Target, the zinc uptake regulator from unclassified Candidatus Tokpelaia (possibly one domain of it): MKLTSKQDSVLSLLLQEKKTLSAYTILERLRHQGFRAPLQVYRVLDKLIELGLVHRLESMNSFIACSYPQFENHTLIAFTICKHCENITEFHNKILNEELNKYMQTIHFQEEGTKLEIRGTCALCQKRQVIS

Starting binder, a nanobody: QVQLQESGGGLVQPGGSLRLSCAASGRIVDILFSSWFRQAPGKEREFVATAYWSGGSTFYADSVQGRFTVSRDNAKNTVYLQMNSLKPEDTAVYYCAIRALLSDGTAKNYWGQGTQVTVSS

Everything reported here, structures and effects alike, is computed from predicted complexes and judged at the binding interface, not measured in a laboratory. Residues are numbered sequentially along each chain.

## Round 1: Asp30Leu

Asp30 sits in the binder's first CDR loop (CDR1), where it only grazes the target's Lys2. What happens if this acidic residue becomes a greasy one?

Result: Asp30Leu is predicted to bind about as well as the starting design, so Asp30 stays. Leu30 finds no lasting partner on the target. Elsewhere, the binder's Trp53 gains a contact with target Leu3, while its Ser54 loses a hydrogen bond to target Asp8. Those shifts may offset each other, which would fit the flat outcome.

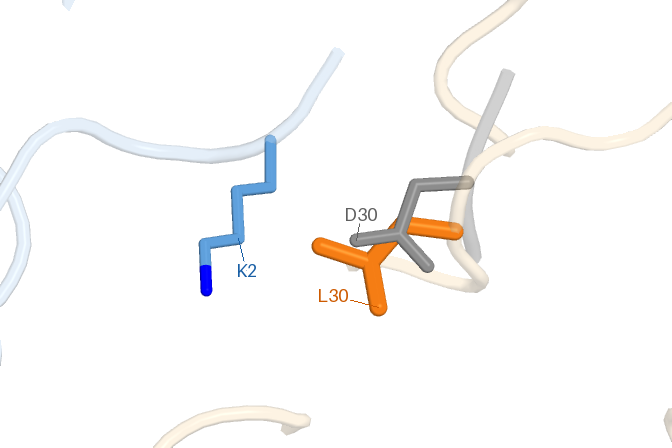
Asp30Leu, with the old side chain in gray, the new one in orange and the target's Lys2 in blue. Throughout, dashed lines are the polar contacts of just the one model drawn; the text counts only contacts that most of the models share.

## Round 2: Asp30Gly

Same CDR1 position, opposite idea: what if the side chain is removed altogether?

Result: Asp30Gly is predicted to bind better, and it is carried forward into the working design. The slight touch on target Lys2 disappears and no other contact change is recorded, so the contacts alone don't explain the gain. Loss of the negative charge can't be the whole story, since leucine removed it too. Glycine's small size may be what suits this spot.

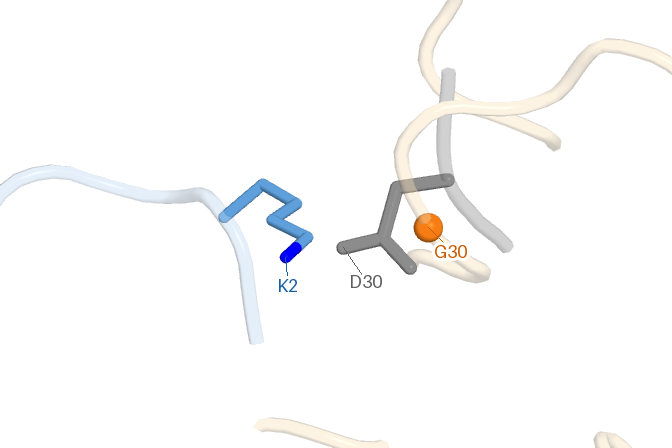
Asp30Gly, drawn with the target's Lys2.

## Round 3: Thr106Leu

Thr106 lies in the long third loop (CDR3) and lightly brushes the target's Leu51. Would a larger, fully hydrophobic side chain get a better hold there?

Result: The replacement is predicted to destabilize the complex, and Thr106 is kept. Leu106 makes no steady contact with the target. The binder also loses Phe37's packing against target Tyr68 and the hydrogen bond from Gly105's backbone to target Lys47. Added hydrophobic bulk probably brings little when it has no target surface to cover.

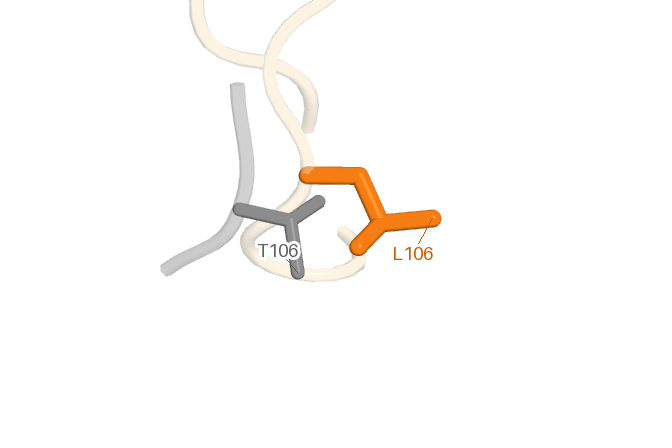
Thr106Leu, shown without target residues because none lies close enough to draw.

## Round 4: Val29Asn

Val29, in CDR1, sits near the start of the target chain and makes a glancing contact with Lys2. Can a polar but uncharged side chain do more?

Result: Val29Asn is predicted to bind about equally well, so the working design keeps Val29. Asn29 settles against target Met1 instead of grazing Lys2, but the binder's Phe37 loses its contact with target Tyr68. The new local contact may simply be balanced by the one lost.

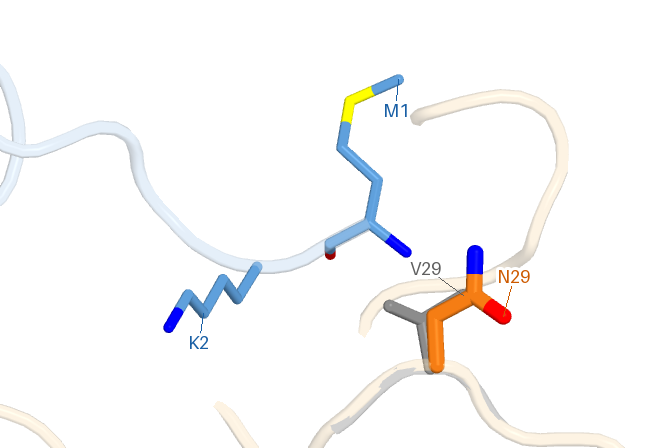
Val29Asn, beside the target's Met1 and Lys2.

## Round 5: Phe33Val

Phe33 is a CDR1 residue resting on the target's Leu53, Pro69 and Phe71. Does this greasy patch need an aromatic ring, or will a smaller side chain serve?

Result: Phe33Val is predicted to bind better and joins the working design. Val33 still reaches all three target residues. Trp111 gains a hydrogen bond to the backbone of target Phe71, while Phe37 loses Tyr68 and Arg99 loses its hydrogen bond to the backbone of Leu51. A compact hydrophobic side chain seems to be enough here, without the ring.

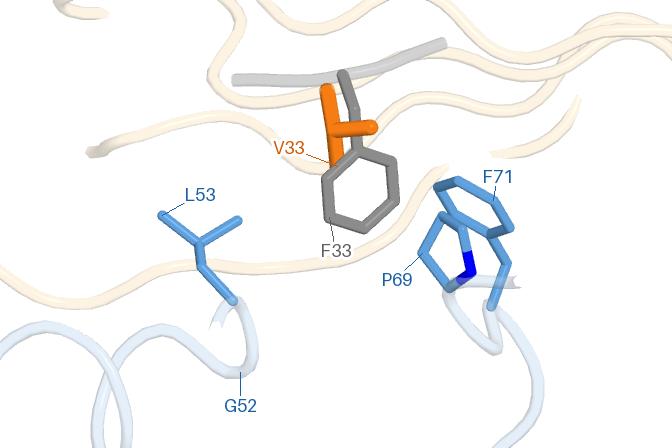
Phe33Val, with the target's Gly52, Leu53, Pro69 and Phe71.

## Round 6: Leu32Ile

Next door, Leu32 packs against the target's Leu3, Leu51 and Leu53. Isoleucine has the same number of atoms and is similarly hydrophobic. Is it interchangeable?

Result: It is predicted to bind far worse, and Leu32 is retained. Ile32 keeps only Leu53, giving up Leu3 and Leu51. Two neighbors lose ground as well: Val33 no longer packs on target Phe71, nor Ala107 on Leu51. With size and greasiness nearly unchanged, the different branching of the side chain is the likelier culprit.

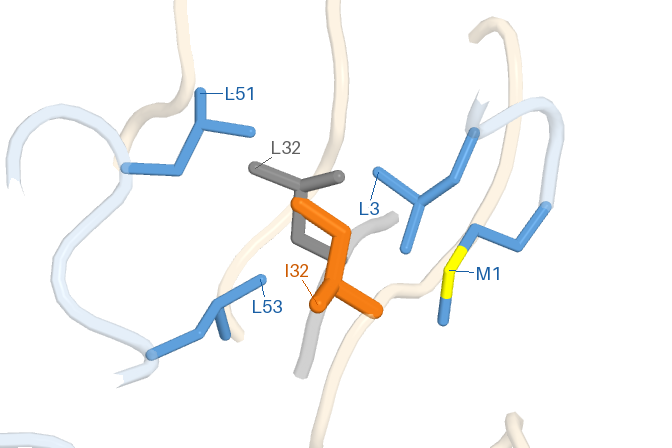
Leu32Ile, among the target's Met1, Leu3, Leu51 and Leu53.

## Round 7: Ser35Glu

Ser35, also in CDR1, is a small residue set against the target's Phe71. What does a longer, negatively charged side chain do in its place?

Result: Ser35Glu is predicted to bind worse, so Ser35 remains. Glu35 touches Pro69 as well as Phe71, and the binder gains a backbone hydrogen bond from Gly55 to target Ser12 along with extra Arg99 contacts at Pro69 and Phe71. It loses Phe47's packing on Tyr68 and Thr50's on Pro69. More contacts don't rescue it, perhaps because a charge is poorly placed against such hydrophobic residues.

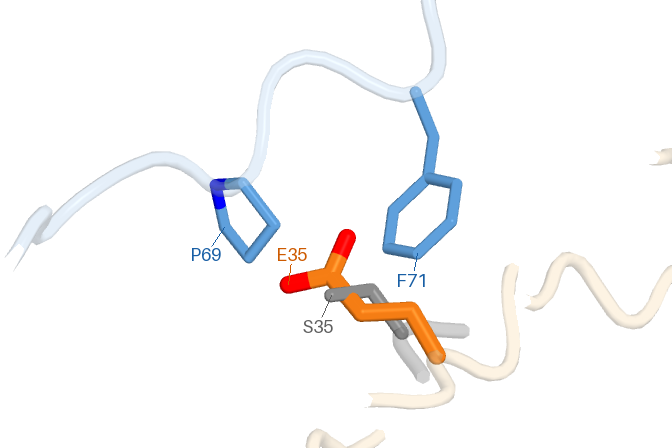
Ser35Glu, facing the target's Pro69 and Phe71.

## Round 8: Ser57Leu

Ser57, in the second CDR loop (CDR2), packs on the target's Leu15. Since that partner is hydrophobic, would leucine match it better?

Result: The larger side chain is predicted to destabilize the complex, and Ser57 stays. Leu57 still packs on Leu15 but adds no further partner. Meanwhile, the salt bridge between the binder's Arg45 and the target's Glu72 is lost. The extra bulk may fit poorly at this position, though the contacts don't show that directly.

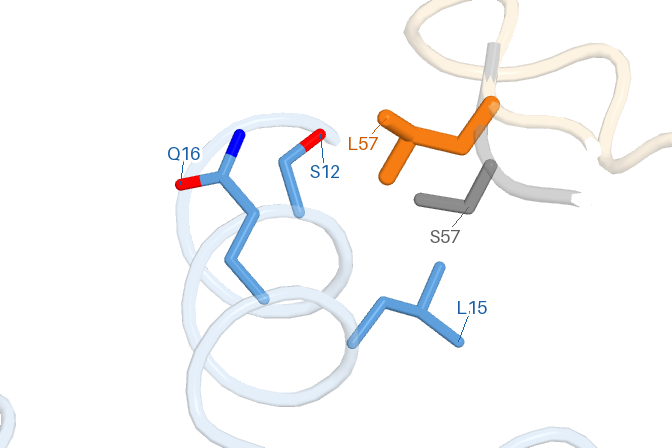
Ser57Leu, near the target's Ser12, Leu15 and Gln16.

## Round 9: Thr106Leu

The CDR3 replacement from round 3 returns, this time in a working design that carries Val33. Does the new background change its effect?

Result: This time Thr106Leu is predicted to make no real difference, and Thr106 is kept. Leu106 merely skims target Glu50. Arg99 gains packing on Gly52, and Asn109 gains hydrogen bonds to Asn73, one of them through its own backbone, but Leu32 loses its contact with Leu3. The leucine itself again finds no firm footing, so any effect is probably indirect.

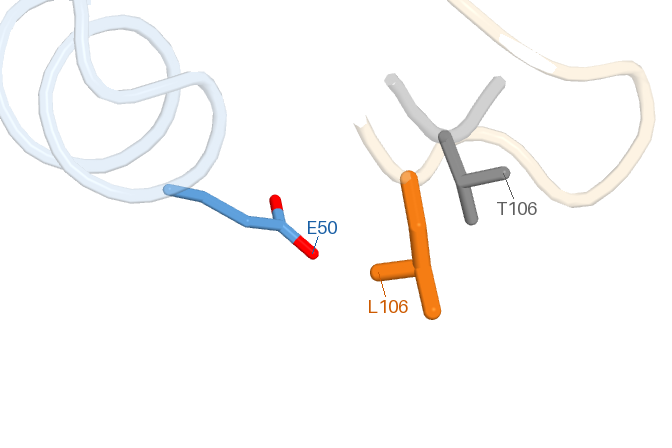
Thr106Leu in the newer background, with the target's Glu50.

## Round 10: Val29Asp

Val29 now packs on the target's Met1, with Lys2 close by. What does a negative charge do at this CDR1 position?

Result: Val29Asp is predicted to bind better and enters the working design. Asp29 itself only grazes Met1. In CDR3, Arg99 gains a hydrogen bond to the backbone of Leu51 and Leu101 packs on that same residue, while Val33 loses Phe71 and Ala107 loses Leu51. The acidic charge may suit the neighborhood of positively charged Lys2. Neutral asparagine's flat result is consistent with that, although no salt bridge appears.

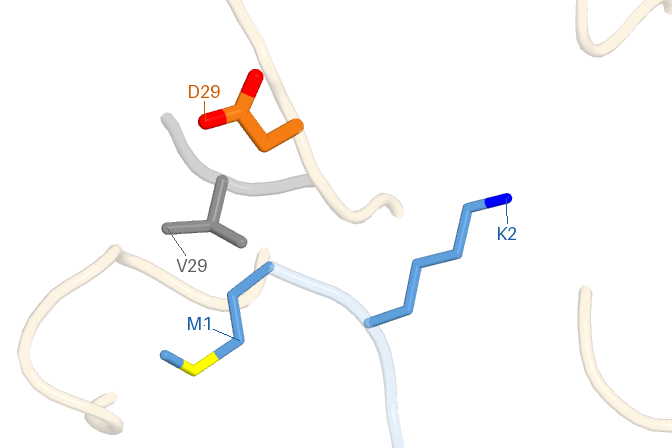
Val29Asp, close to the target's Met1 and Lys2.

## Round 11: Val33Leu

In the working design, Val33 packs only on target Pro69. Would a slightly longer hydrophobic side chain cover more?

Result: Val33Leu is predicted to perform about the same, so Val33 stays. Leu33 does reach further, touching Leu53 and Phe71 as well as Pro69, and Arg99 gains packing on Phe71. Against that, Ser54 loses its contact with target Leu11. The added hydrophobic contact apparently buys little overall.

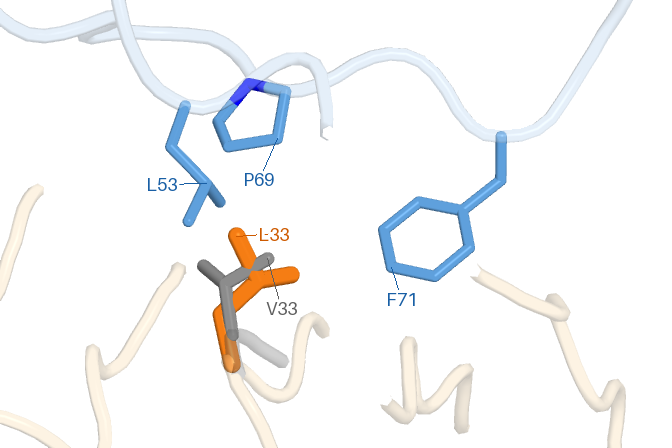
Val33Leu, with the target's Leu53, Pro69 and Phe71.

## Round 12: Ser57Ala

Back in CDR2, does Ser57 need its hydroxyl group, or only its small size?

Result: Ser57Ala is predicted to leave binding essentially unchanged, and serine is kept. Both side chains pack on target Leu15, and no other contact shifts. The hydroxyl seems dispensable here, which fits a spot where small size matters more than polarity.

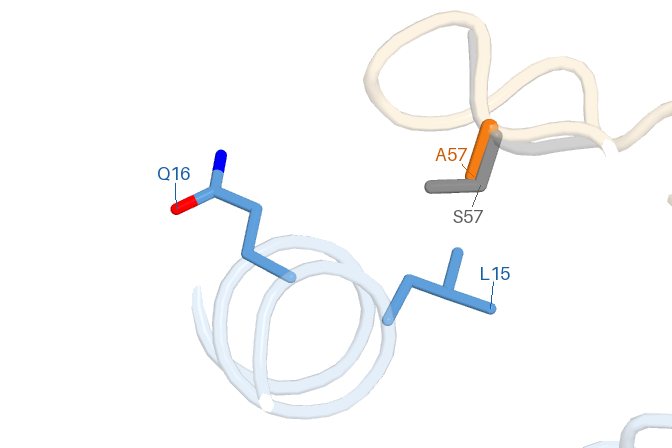
Ser57Ala, beside the target's Leu15 and Gln16.

## Round 13: Asn109Asp

Asn109, in CDR3, packs on the target's Phe71. Does it matter if this polar residue becomes a charged one of nearly the same size?

Result: Asn109Asp is predicted to bind no better and no worse, so Asn109 remains. Asp109 keeps the Phe71 contact. Arg99 also gains packing on Phe71 and Leu101 on Leu3, while Thr50 loses Pro69. The close match in size may be why the swap is tolerated.

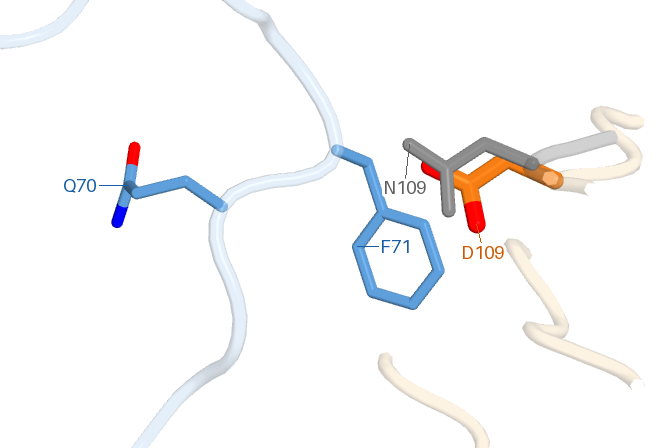
Asn109Asp, with the target's Gln70 and Phe71.

## Round 14: Ser103Asp

Ser103, further along CDR3, just skims the target's Met1. Can a longer acidic side chain make a real connection?

Result: It does connect, yet Ser103Asp is predicted to bind about equally well, and Ser103 stays. Asp103 hydrogen-bonds to the backbone of Met1, and Leu101 gains packing on Leu3. Nothing recorded as lost explains why these gains don't count for more.

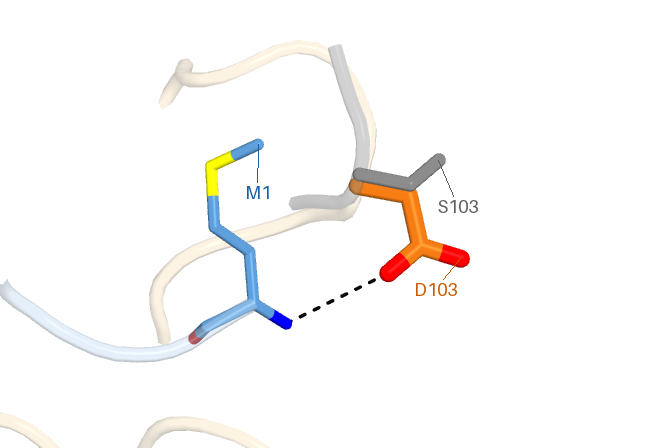
Ser103Asp, beside the target's Met1.

## Round 15: Val33Ala

If valine can replace phenylalanine at position 33, can the side chain shrink further still?

Result: Val33Ala is predicted to bind worse, so Val33 is retained. Ala33 still packs on Pro69, and the binder gains an Ala107 contact with Leu51 and an Asn109 hydrogen bond to the backbone of Gln70. Arg99, however, loses its hydrogen bond to the backbone of Gly52. Alanine probably offers too little hydrophobic surface here.

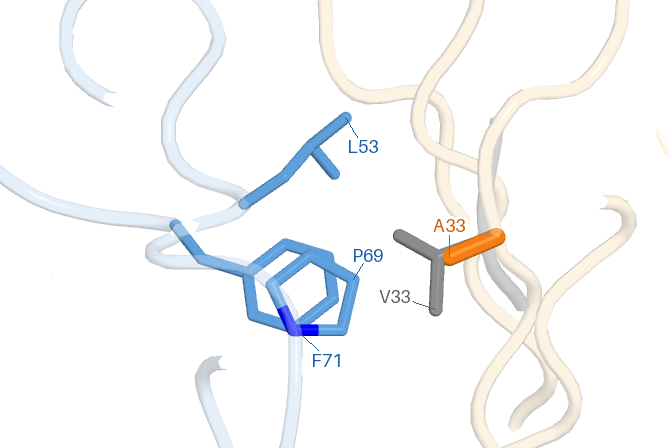
Val33Ala, with the target's Leu53, Pro69 and Phe71.

## The final design

The best design combines Asp30Gly, Phe33Val and Val29Asp. It is predicted to bind far better than the starting nanobody, with moderate confidence in the modelled interface.

Final nanobody: QVQLQESGGGLVQPGGSLRLSCAASGRIDGILVSSWFRQAPGKEREFVATAYWSGGSTFYADSVQGRFTVSRDNAKNTVYLQMNSLKPEDTAVYYCAIRALLSDGTAKNYWGQGTQVTVSS

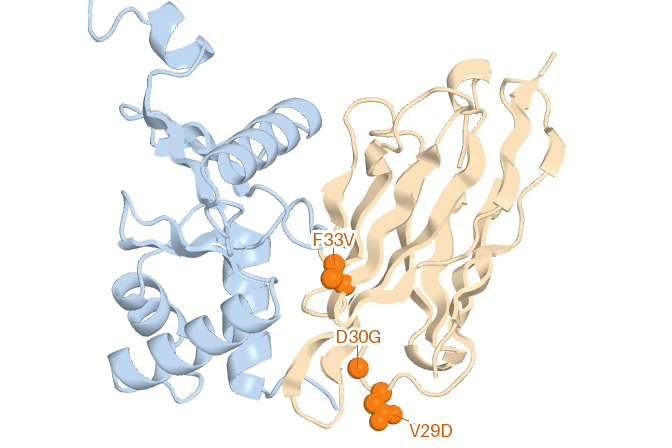
The whole final complex, with the target in pale blue, the binder in pale orange and the side chains that differ from the start as orange spheres.

## What this target wants from a binder

The predictions favor a well-fitted hydrophobic core. Leucine at 32 covers the target's Leu3, Leu51 and Leu53, and even isoleucine is costly. Position 33 favors a mid-sized aliphatic side chain: valine does better than phenylalanine, leucine matches valine, and alanine falls short.

Small residues suit positions 35 and 57, beside Phe71 and Leu15. Glutamate at 35 and leucine at 57 are both predicted to hurt, while alanine at 57 is tolerated. Near the start of the target chain, glycine is favored at 30 and aspartate at 29, with charge a plausible but unproven reason for the latter.

Polar links frame this core in the final model. Arg99 hydrogen-bonds to the backbone of Leu51, Gly52 and Gln70, Ser54 bonds with Asp8 and Ser12, Tyr52 bonds to the backbone of Cys66, and Arg45 forms a salt bridge with Glu72. None of these four was replaced, so keeping them is a sensible default, not a tested rule.

What to avoid is bulk or charge pressed against the hydrophobic patch, and hydrophobic additions with nothing to cover: leucine at 106 never helps, and its penalty depends on the background. New contacts alone are a poor guide, as Ser35Glu and Ser103Asp both show.